# Designing a minibinder against a YCII-related protein

The target is a YCII-related domain-containing protein, or possibly one domain of it.

Target sequence: MRALLARFLMKYLMFYELAADGLSKAQANFPAHQARLVEFHKAGTLLMAGPYGAPPIGAIGIFTSRAAAEAFVAGDPFVINGVVGKYSIHDWSEALAP

Its binding site combines a helical surface with a neighbouring proline-rich stretch. The binder is a helical miniprotein of 82 residues.

Starting sequence: MKLRKGITREEIESLIKVLEEYLKILETGEDKIALRGYNYWFKYFAGEFFEGVEEVAEGLNDEEKIELSKKLIKKLKEELAK

A model of the two together, with the target as the first chain:
């Protein structure tokens, strides 16, 4: 079908960048953040997530809709309490997947 | 292993909470998704609070992580009691 590129499974890539002092706040917020990740994953709206860097400098999440990504960010203790300094959400065409 | 200096009582309390959740997940085995995040935290963040924990923690299986977490919780609670 000639619209196959338009029918790539559209996902939504969320980026987090840690705030300058974010690591110092991560521990207190980690259980609630982790529980939120699990909640969205079990609901089927967050497909994959994880930090990058060692020690971490940021994280990504892959969501099935922009609304789910926005909802996740809005209630994420890491954003609310300043562990995350910046975030962005991008349309992401799943061109290759397992 | 030695608790690093300058750790506040609030930080000690929060660290105990994280370790208690980790211990619960390790012991029950009921939430393997959550375990991956706690394993990542344990590997990369516990050293911010304890000197030498990274060397001790390297290569531990789940049972050894349980025992280490119990030791760390005990030390933290002793510190709060001072």
């Amino acid at each position: 079908m000639r619209a196959l590129l338009a029918r790539f499974l559209m996902k939504y890539l969320m980026f987090y960048e840690l705030a300058a002092d974010g690591l110092s706040k991560a521990q207190a917020n980690f259980p609630a953040h982790q529980a939120r990740l699990v909640e969205f994953h079990k609901a089927g709206t967050l497909l994959m997530a994880g930090p990058y860097g060692a020690p971490p400098i940021g994280a990504i999440g892959i969501f099935t809709s922009r609304a789910a990504a926005e909802a996740f960010v809005a209630g994420d203790p890491f954003v609310i309490n300043g562990v995350v300094g910046k975030y962005s959400i991008h349309d992401w065409s799943e061109a290759l997947a397992p | 292993m030695k608790l690093r200096k300058g750790i506040t009582r609030e930080e000690i309390e929060s660290l105990i909470k994280v370790l208690e959740e980790y211990l619960k997940i390790l012991e029950t085995g009921e939430d393997k998704i959550a375990l991956r995040g706690y394993n990542y935290w344990f590997k990369y963040f516990a050293g911010e609070f304890f000197e030498g924990v990274e060397e001790v923690a390297e290569g531990l299986n789940d049972e050894e992580k349980i025992e280490l977490s119990k030791k760390l919780i005990k030390k933290l609670k002793e510190e709060l009691a001072k």

At the outset, binder helix 1 meets target Gln27, Ala28 and Pro31, while helix 2 crosses target Phe30 and Gln34 and reaches Pro51 and Pro56. All structures and binding effects here are model predictions, so experiments might disagree. Each mutant is made from the best binder so far, called the reference, and compared with it.

## 1. V18R, D31Y, Y38I

Q: Binder Val18 rests on target Gln27 and Pro31, Asp31 grazes Val38 and Lys42, and Tyr38 lies against Phe30 and Gln34. What happens when all three change?

A: The mutant ranks far lower, with no reliable binding pose. Crowding by arginine or loss of the aromatic ring could be responsible, but the mutations cannot be separated.

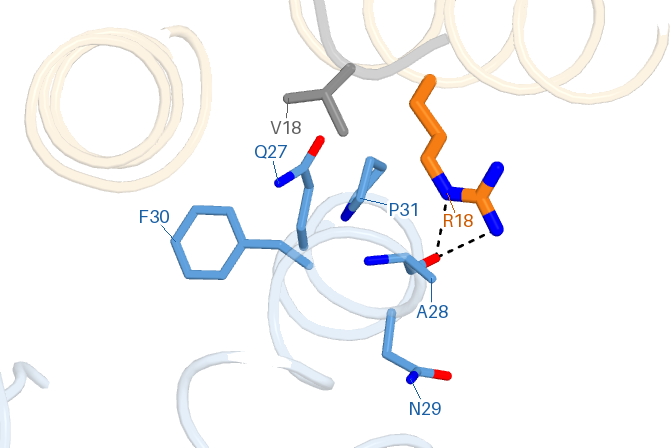
V18R near target Gln27 and Pro31, with the old side chain gray, the new one orange and target residues blue. Here and below, any dashes link polar atoms that lie close in one sampled model; the text counts only contacts that most of the models share.

## 2. G37K

Q: Gly37, in binder helix 2, only brushes target Phe30 and Gln34. How does lysine fare here?

A: It is far inferior by the score, and the binder cannot be placed with confidence. The helix probably sits too close to the target to admit a long, charged side chain.

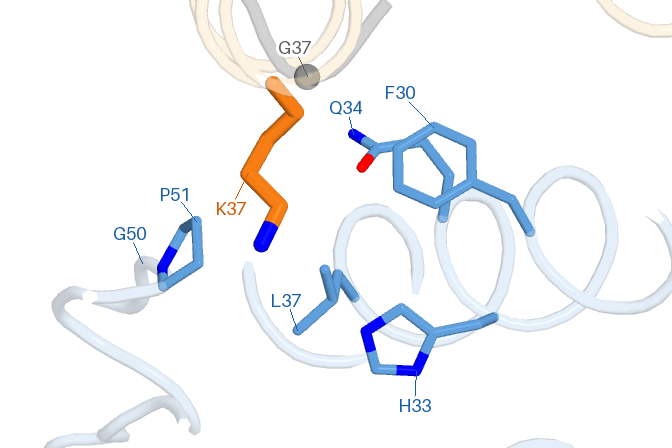
G37K among target Phe30, Gln34 and Pro51.

## 3. W41K

Q: Binder Trp41, a turn further along, leans on target Phe30. What does lysine do in its place?

A: The design ranks far lower and has no dependable pose. Lysine likely cannot replace a broad ring against this nonpolar surface.

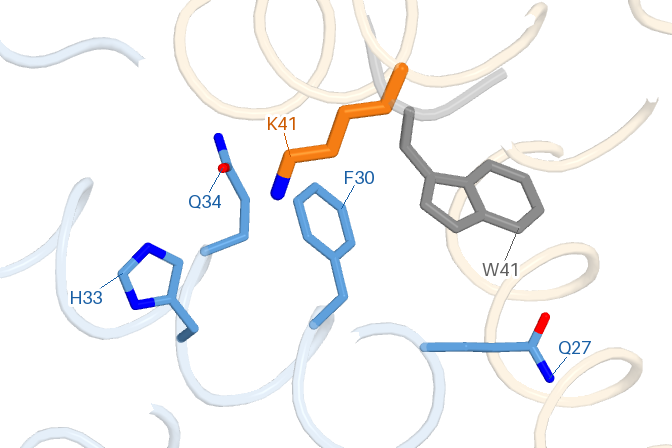
W41K laid onto the reference pose, near target Phe30 and Gln34.

## 4. I33Y

Q: Ile33, early in binder helix 2, contacts target Val38 and His41. What if it becomes tyrosine?

A: The ranking hardly moves, and the reference stays. Tyr33 keeps His41, loses Val38 and makes a backbone hydrogen bond to target Gln34, while binder Ala34 loses its own. These changes may cancel.

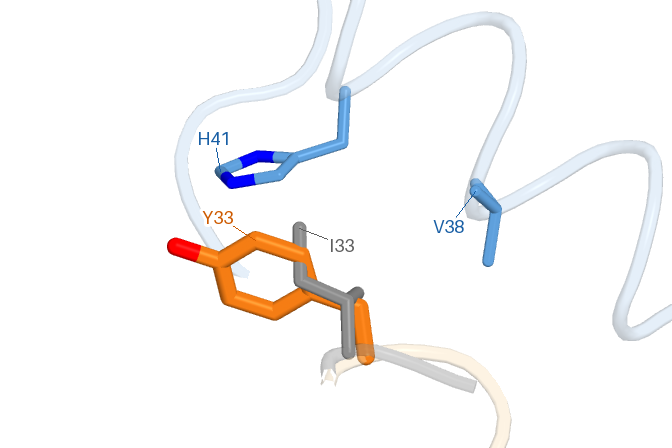
I33Y beside target Val38 and His41.

## 5. Y40F

Q: Tyr40, in binder helix 2, sits on target Pro51 and Pro56. What follows from removing its hydroxyl?

A: Far superior by the score, this mutant becomes the reference. Phe40 keeps both prolines. Binder Trp41 gains target Leu23, Ala26 and Pro56, while binder Phe45 gives up Leu23 and Pro56. A wholly nonpolar ring probably suits the prolines and lets the helix settle differently.

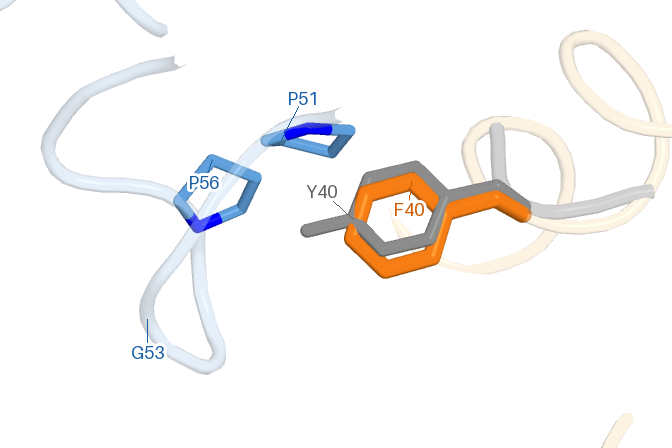
Y40F beside target Pro51, Gly53 and Pro56.

## 6. E48Q, V53I, N61D

Q: Binder Glu48 skims target Leu23 and Ser24, while Val53 in helix 3 and Asn61 in a loop have no lasting target contact. Does changing them matter?

A: The mutant ranks about level and is not kept. Contacts are unchanged, consistent with positions at or beyond the interface rim.

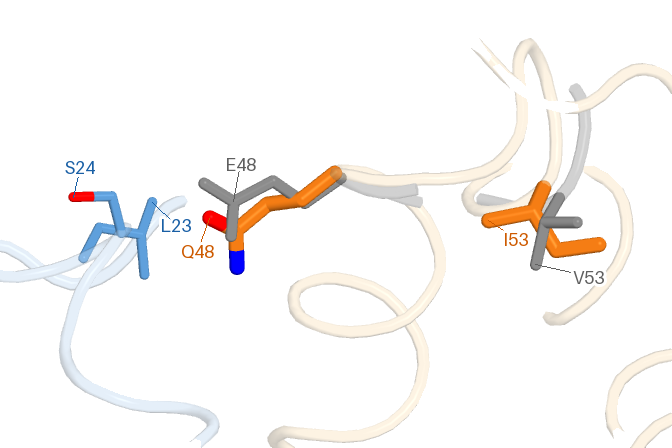
E48Q and V53I, with target Leu23 and Ser24.

## 7. E11I, A34K, E48Q

Q: In this reference, binder Glu11 grazes target Gln27, Ala34 makes a backbone hydrogen bond to Gln34, and Glu48 skims Leu23 and Ser24. How does this trio of mutations fare?

A: It ranks lower. Ile11 still grazes Gln27 and Gln48 settles on Leu23, but Lys34 loses the hydrogen bond. Among other shifts, binder Ile33 leaves target Val38 and His41. The bulky lysine may lift this end of the helix, though it is not tested alone.

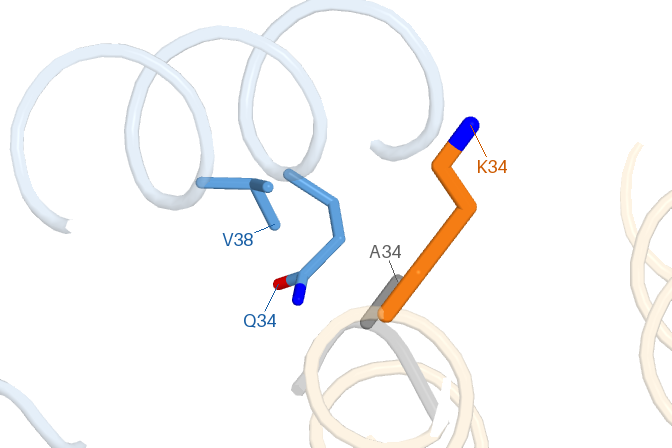
A34K near target Gln34 and Val38.

## 8. I12K

Q: Ile12, in binder helix 1, makes no persistent target contact. What does a lysine there do?

A: The result is inferior by the score. Lys12 also stays off the target, yet binder Trp41 and Phe45 reverse the contact shifts that came with Y40F. Isoleucine may support the binder's own packing.

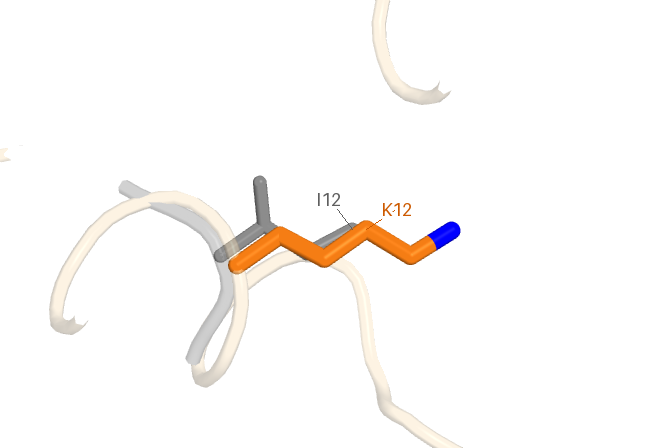
I12K, with no target residue close enough to draw.

## 9. S69A

Q: Ser69, in binder helix 4, also lies off the interface. What about alanine?

A: The rank is essentially unchanged, so the reference keeps serine. Ala69 does not engage the target either, and the hydroxyl seems dispensable.

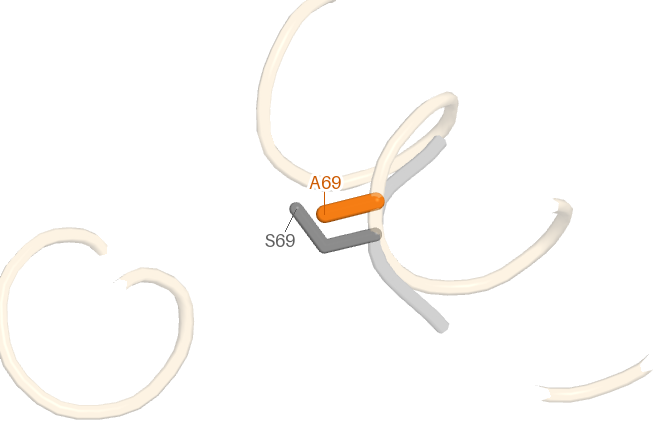
S69A, with no target residue nearby.

## 10. A34S, Y38T, F45Q

Q: Binder Ala34 bonds to target Gln34, Tyr38 covers Phe30 and Gln34, and Phe45 now lies on Ala26, Gln27 and Phe30. What if they become serine, threonine and glutamine?

A: The mutant ranks far lower, and no trustworthy pose emerges. Removing two rings around target Phe30 is a plausible cause.

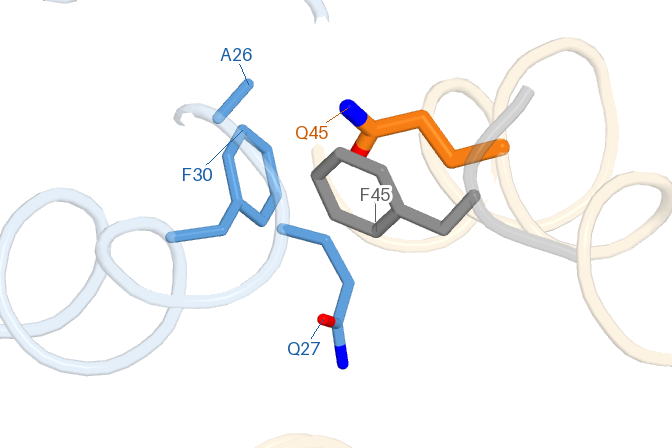
F45Q beside target Ala26, Gln27 and Phe30.

## 11. D31K, G37A, F45S

Q: Binder Asp31 lies near target Lys42, Gly37 near Phe30 and Gln34, and Phe45 on Ala26, Gln27 and Phe30. What comes of reversing a charge, adding a methyl and removing a ring?

A: By the score it is far inferior, and its placement is uncertain. Charge repulsion, crowding and lost nonpolar contact could each contribute.

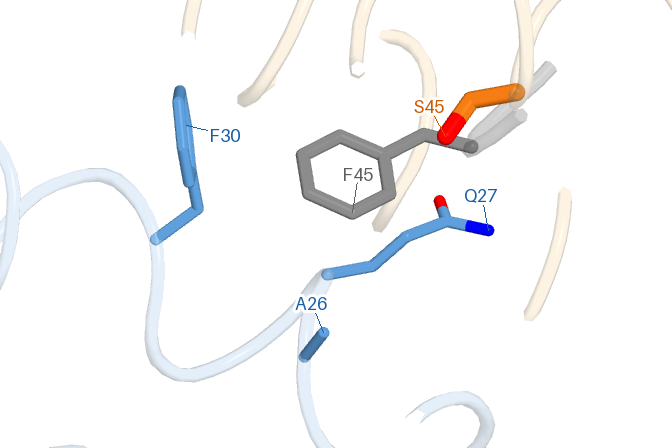
F45S beside target Ala26, Gln27 and Phe30.

## 12. Y44E

Q: Tyr44, in binder helix 2, rests on target Pro55 and Pro56. How does glutamate compare?

A: It ranks far lower. Glu44 holds no target contact, and binder Phe40 loses Pro56, Trp41 loses Leu23 and Ala34 loses its hydrogen bond. A new salt bridge from binder Asp31 to target Lys42 does not compensate. The prolines likely favor an aromatic face over a carboxylate.

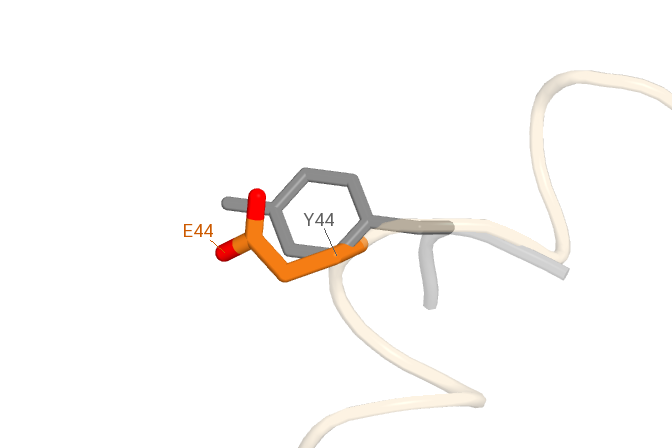
Y44E, with the reference binder laid onto the mutant's pose.

## 13. A34V, Y38R, F45W

Q: Binder Ala34, Tyr38 and Phe45 together span target Ala26, Gln27, Phe30 and Gln34. What do valine, arginine and tryptophan bring?

A: The mutant is far inferior by the score. Val34 and Arg38 both hydrogen-bond to target Gln34, and Arg38 still reaches Phe30, but Trp45 misses Ala26 and binder Ile33 loses Val38. These modest changes do not explain so large a drop.

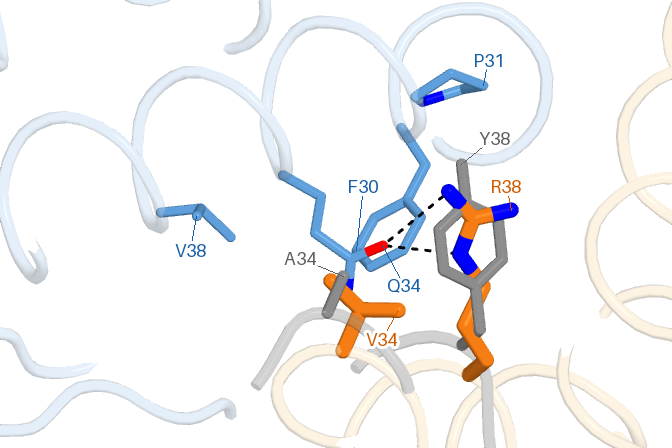
Y38R and A34V near target Phe30, Gln34 and Val38.

## 14. F45V

Q: Suppose only binder Phe45 changes, over target Ala26, Gln27 and Phe30. How does a smaller nonpolar residue fare?

A: Valine ranks far lower. It keeps Ala26 and Gln27 but misses Phe30, and binder Trp41 trades target Leu23, Ala26 and Pro56 for Gln27. This position apparently needs reach as well as hydrophobicity.

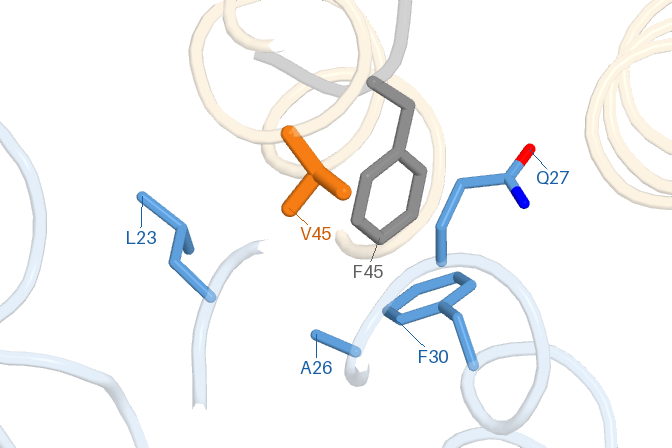
F45V among target Leu23, Ala26, Gln27 and Phe30.

## 15. A46S, F49Q, S69A

Q: Phe49, late in binder helix 2, leans on target Gln27, while Ala46 and Ser69 have no regular target partner. What do these three mutations do?

A: The mutant ranks far higher and becomes the reference, carrying all three forward. Gln49 hydrogen-bonds to Gln27. Binder Lys17 gains target Pro31, Asp31 forms a salt bridge with Lys42, and Ala34 swaps its bond to Gln34 for packing. Pairing two amides is a plausible reason, and S69A alone is neutral, but A46S may contribute.

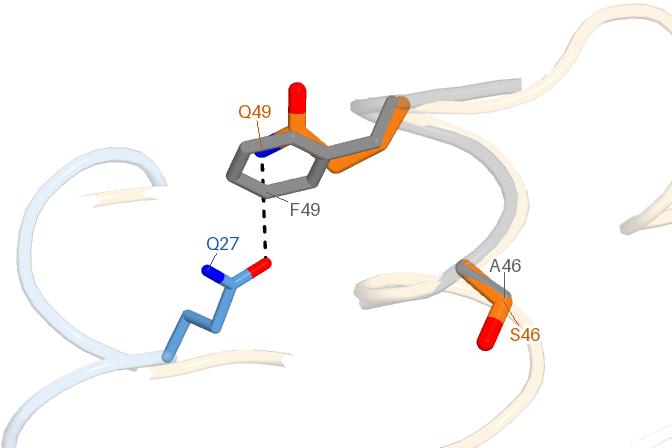
F49Q and A46S, with target Gln27.

## 16. K75E

Q: Lys75, in binder helix 4, has no sustained target contact. What follows from reversing its charge?

A: The design is far inferior by the score. Glu75 remains off the interface, yet binder Lys17 loses target Pro31 and Trp41 loses Leu23 and Pro56. The contacts do not reveal how this distant effect arises.

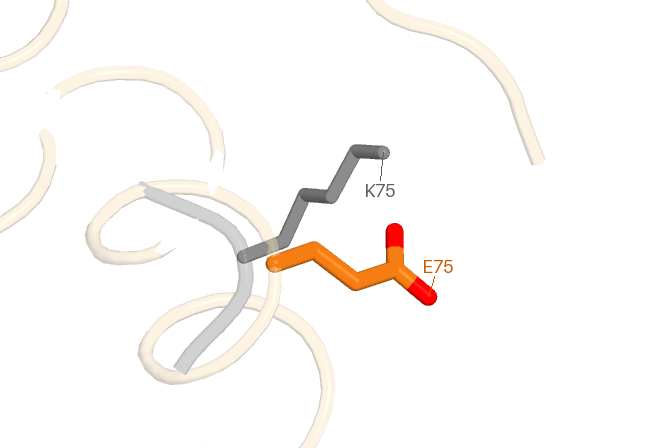
K75E, with no target residue within drawing distance.

## 17. L15I, K17Y, V18A

Q: On binder helix 1, Leu15 touches target Gln27, Lys17 touches Pro31, and Val18 touches both. What if this face is reshaped?

A: It ranks far lower. Tyr17 and Ala18 keep Pro31, but Ala18 loses Gln27 and Ile15 only brushes it. The hydrogen bonds from binder Glu11 and Ser14 to Gln27 vanish, as does the Asp31 salt bridge. A looser fit around Gln27 is the likely cost.

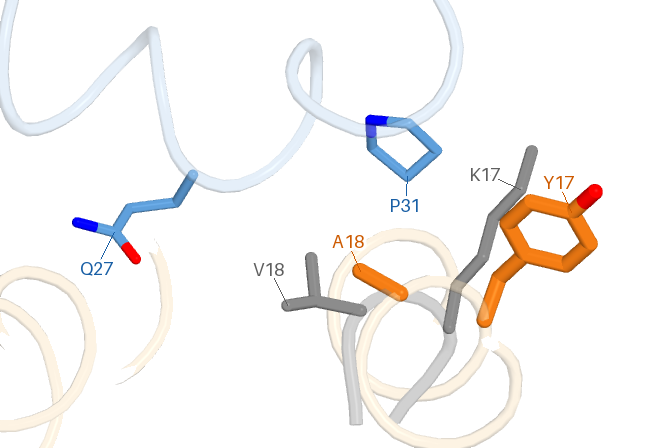
V18A and K17Y near target Gln27 and Pro31.

## 18. S14N, I33K, F45T

Q: Binder Ser14 bonds to target Gln27 and touches Ala28, Ile33 meets Val38 and His41, and Phe45 covers Ala26, Gln27 and Phe30. How do asparagine, lysine and threonine compare?

A: They leave the mutant far inferior by the score, without a convincing pose. F45T is a suspect, given the result with similarly sized valine, but any of the three may contribute.

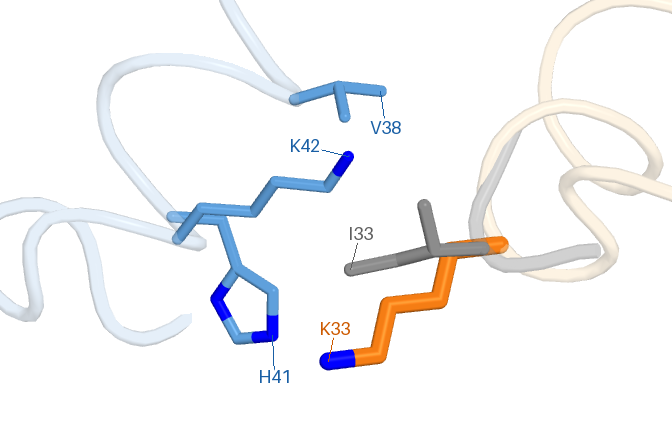
I33K near target Val38, His41 and Lys42.

## What this target wants

The best design is mutant 15, which carries Y40F, A46S, F49Q and S69A. It ranks far higher than the start, and its interface is predicted with confidence.

Final sequence: MKLRKGITREEIESLIKVLEEYLKILETGEDKIALRGYNFWFKYFSGEQFEGVEEVAEGLNDEEKIELAKKLIKKLKEELAK

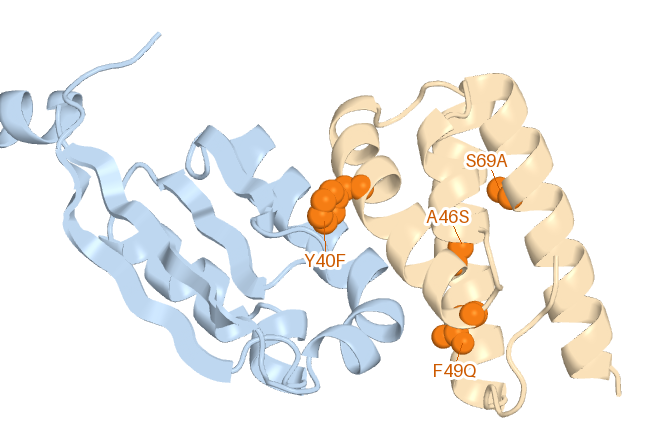
The final complex, with the target pale blue, the binder pale orange and side chains that differ from the start as orange spheres.

The predictions favor an aromatic face on binder helix 2: Tyr38, Trp41 and Phe45 around target Phe30, with Phe40 and Tyr44 on the target's prolines. Phenylalanine is preferred to tyrosine at binder position 40, and the small Gly37 and Ala34 appear to allow a close approach.

Target Gln27 is best served by hydrogen bonds from binder Ser14, Gln49 and the Glu11 backbone, with Leu15 and Val18 packed alongside. At the other end, binder position 33 accepts isoleucine or tyrosine against target His41, and Asp31 pairs with target Lys42.

The predictions disfavor lysine at binder positions 37 and 41, glutamate at 44 and a smaller side chain at 45. They also favor keeping binder Ile12 and Lys75, even though neither holds a contact with the target.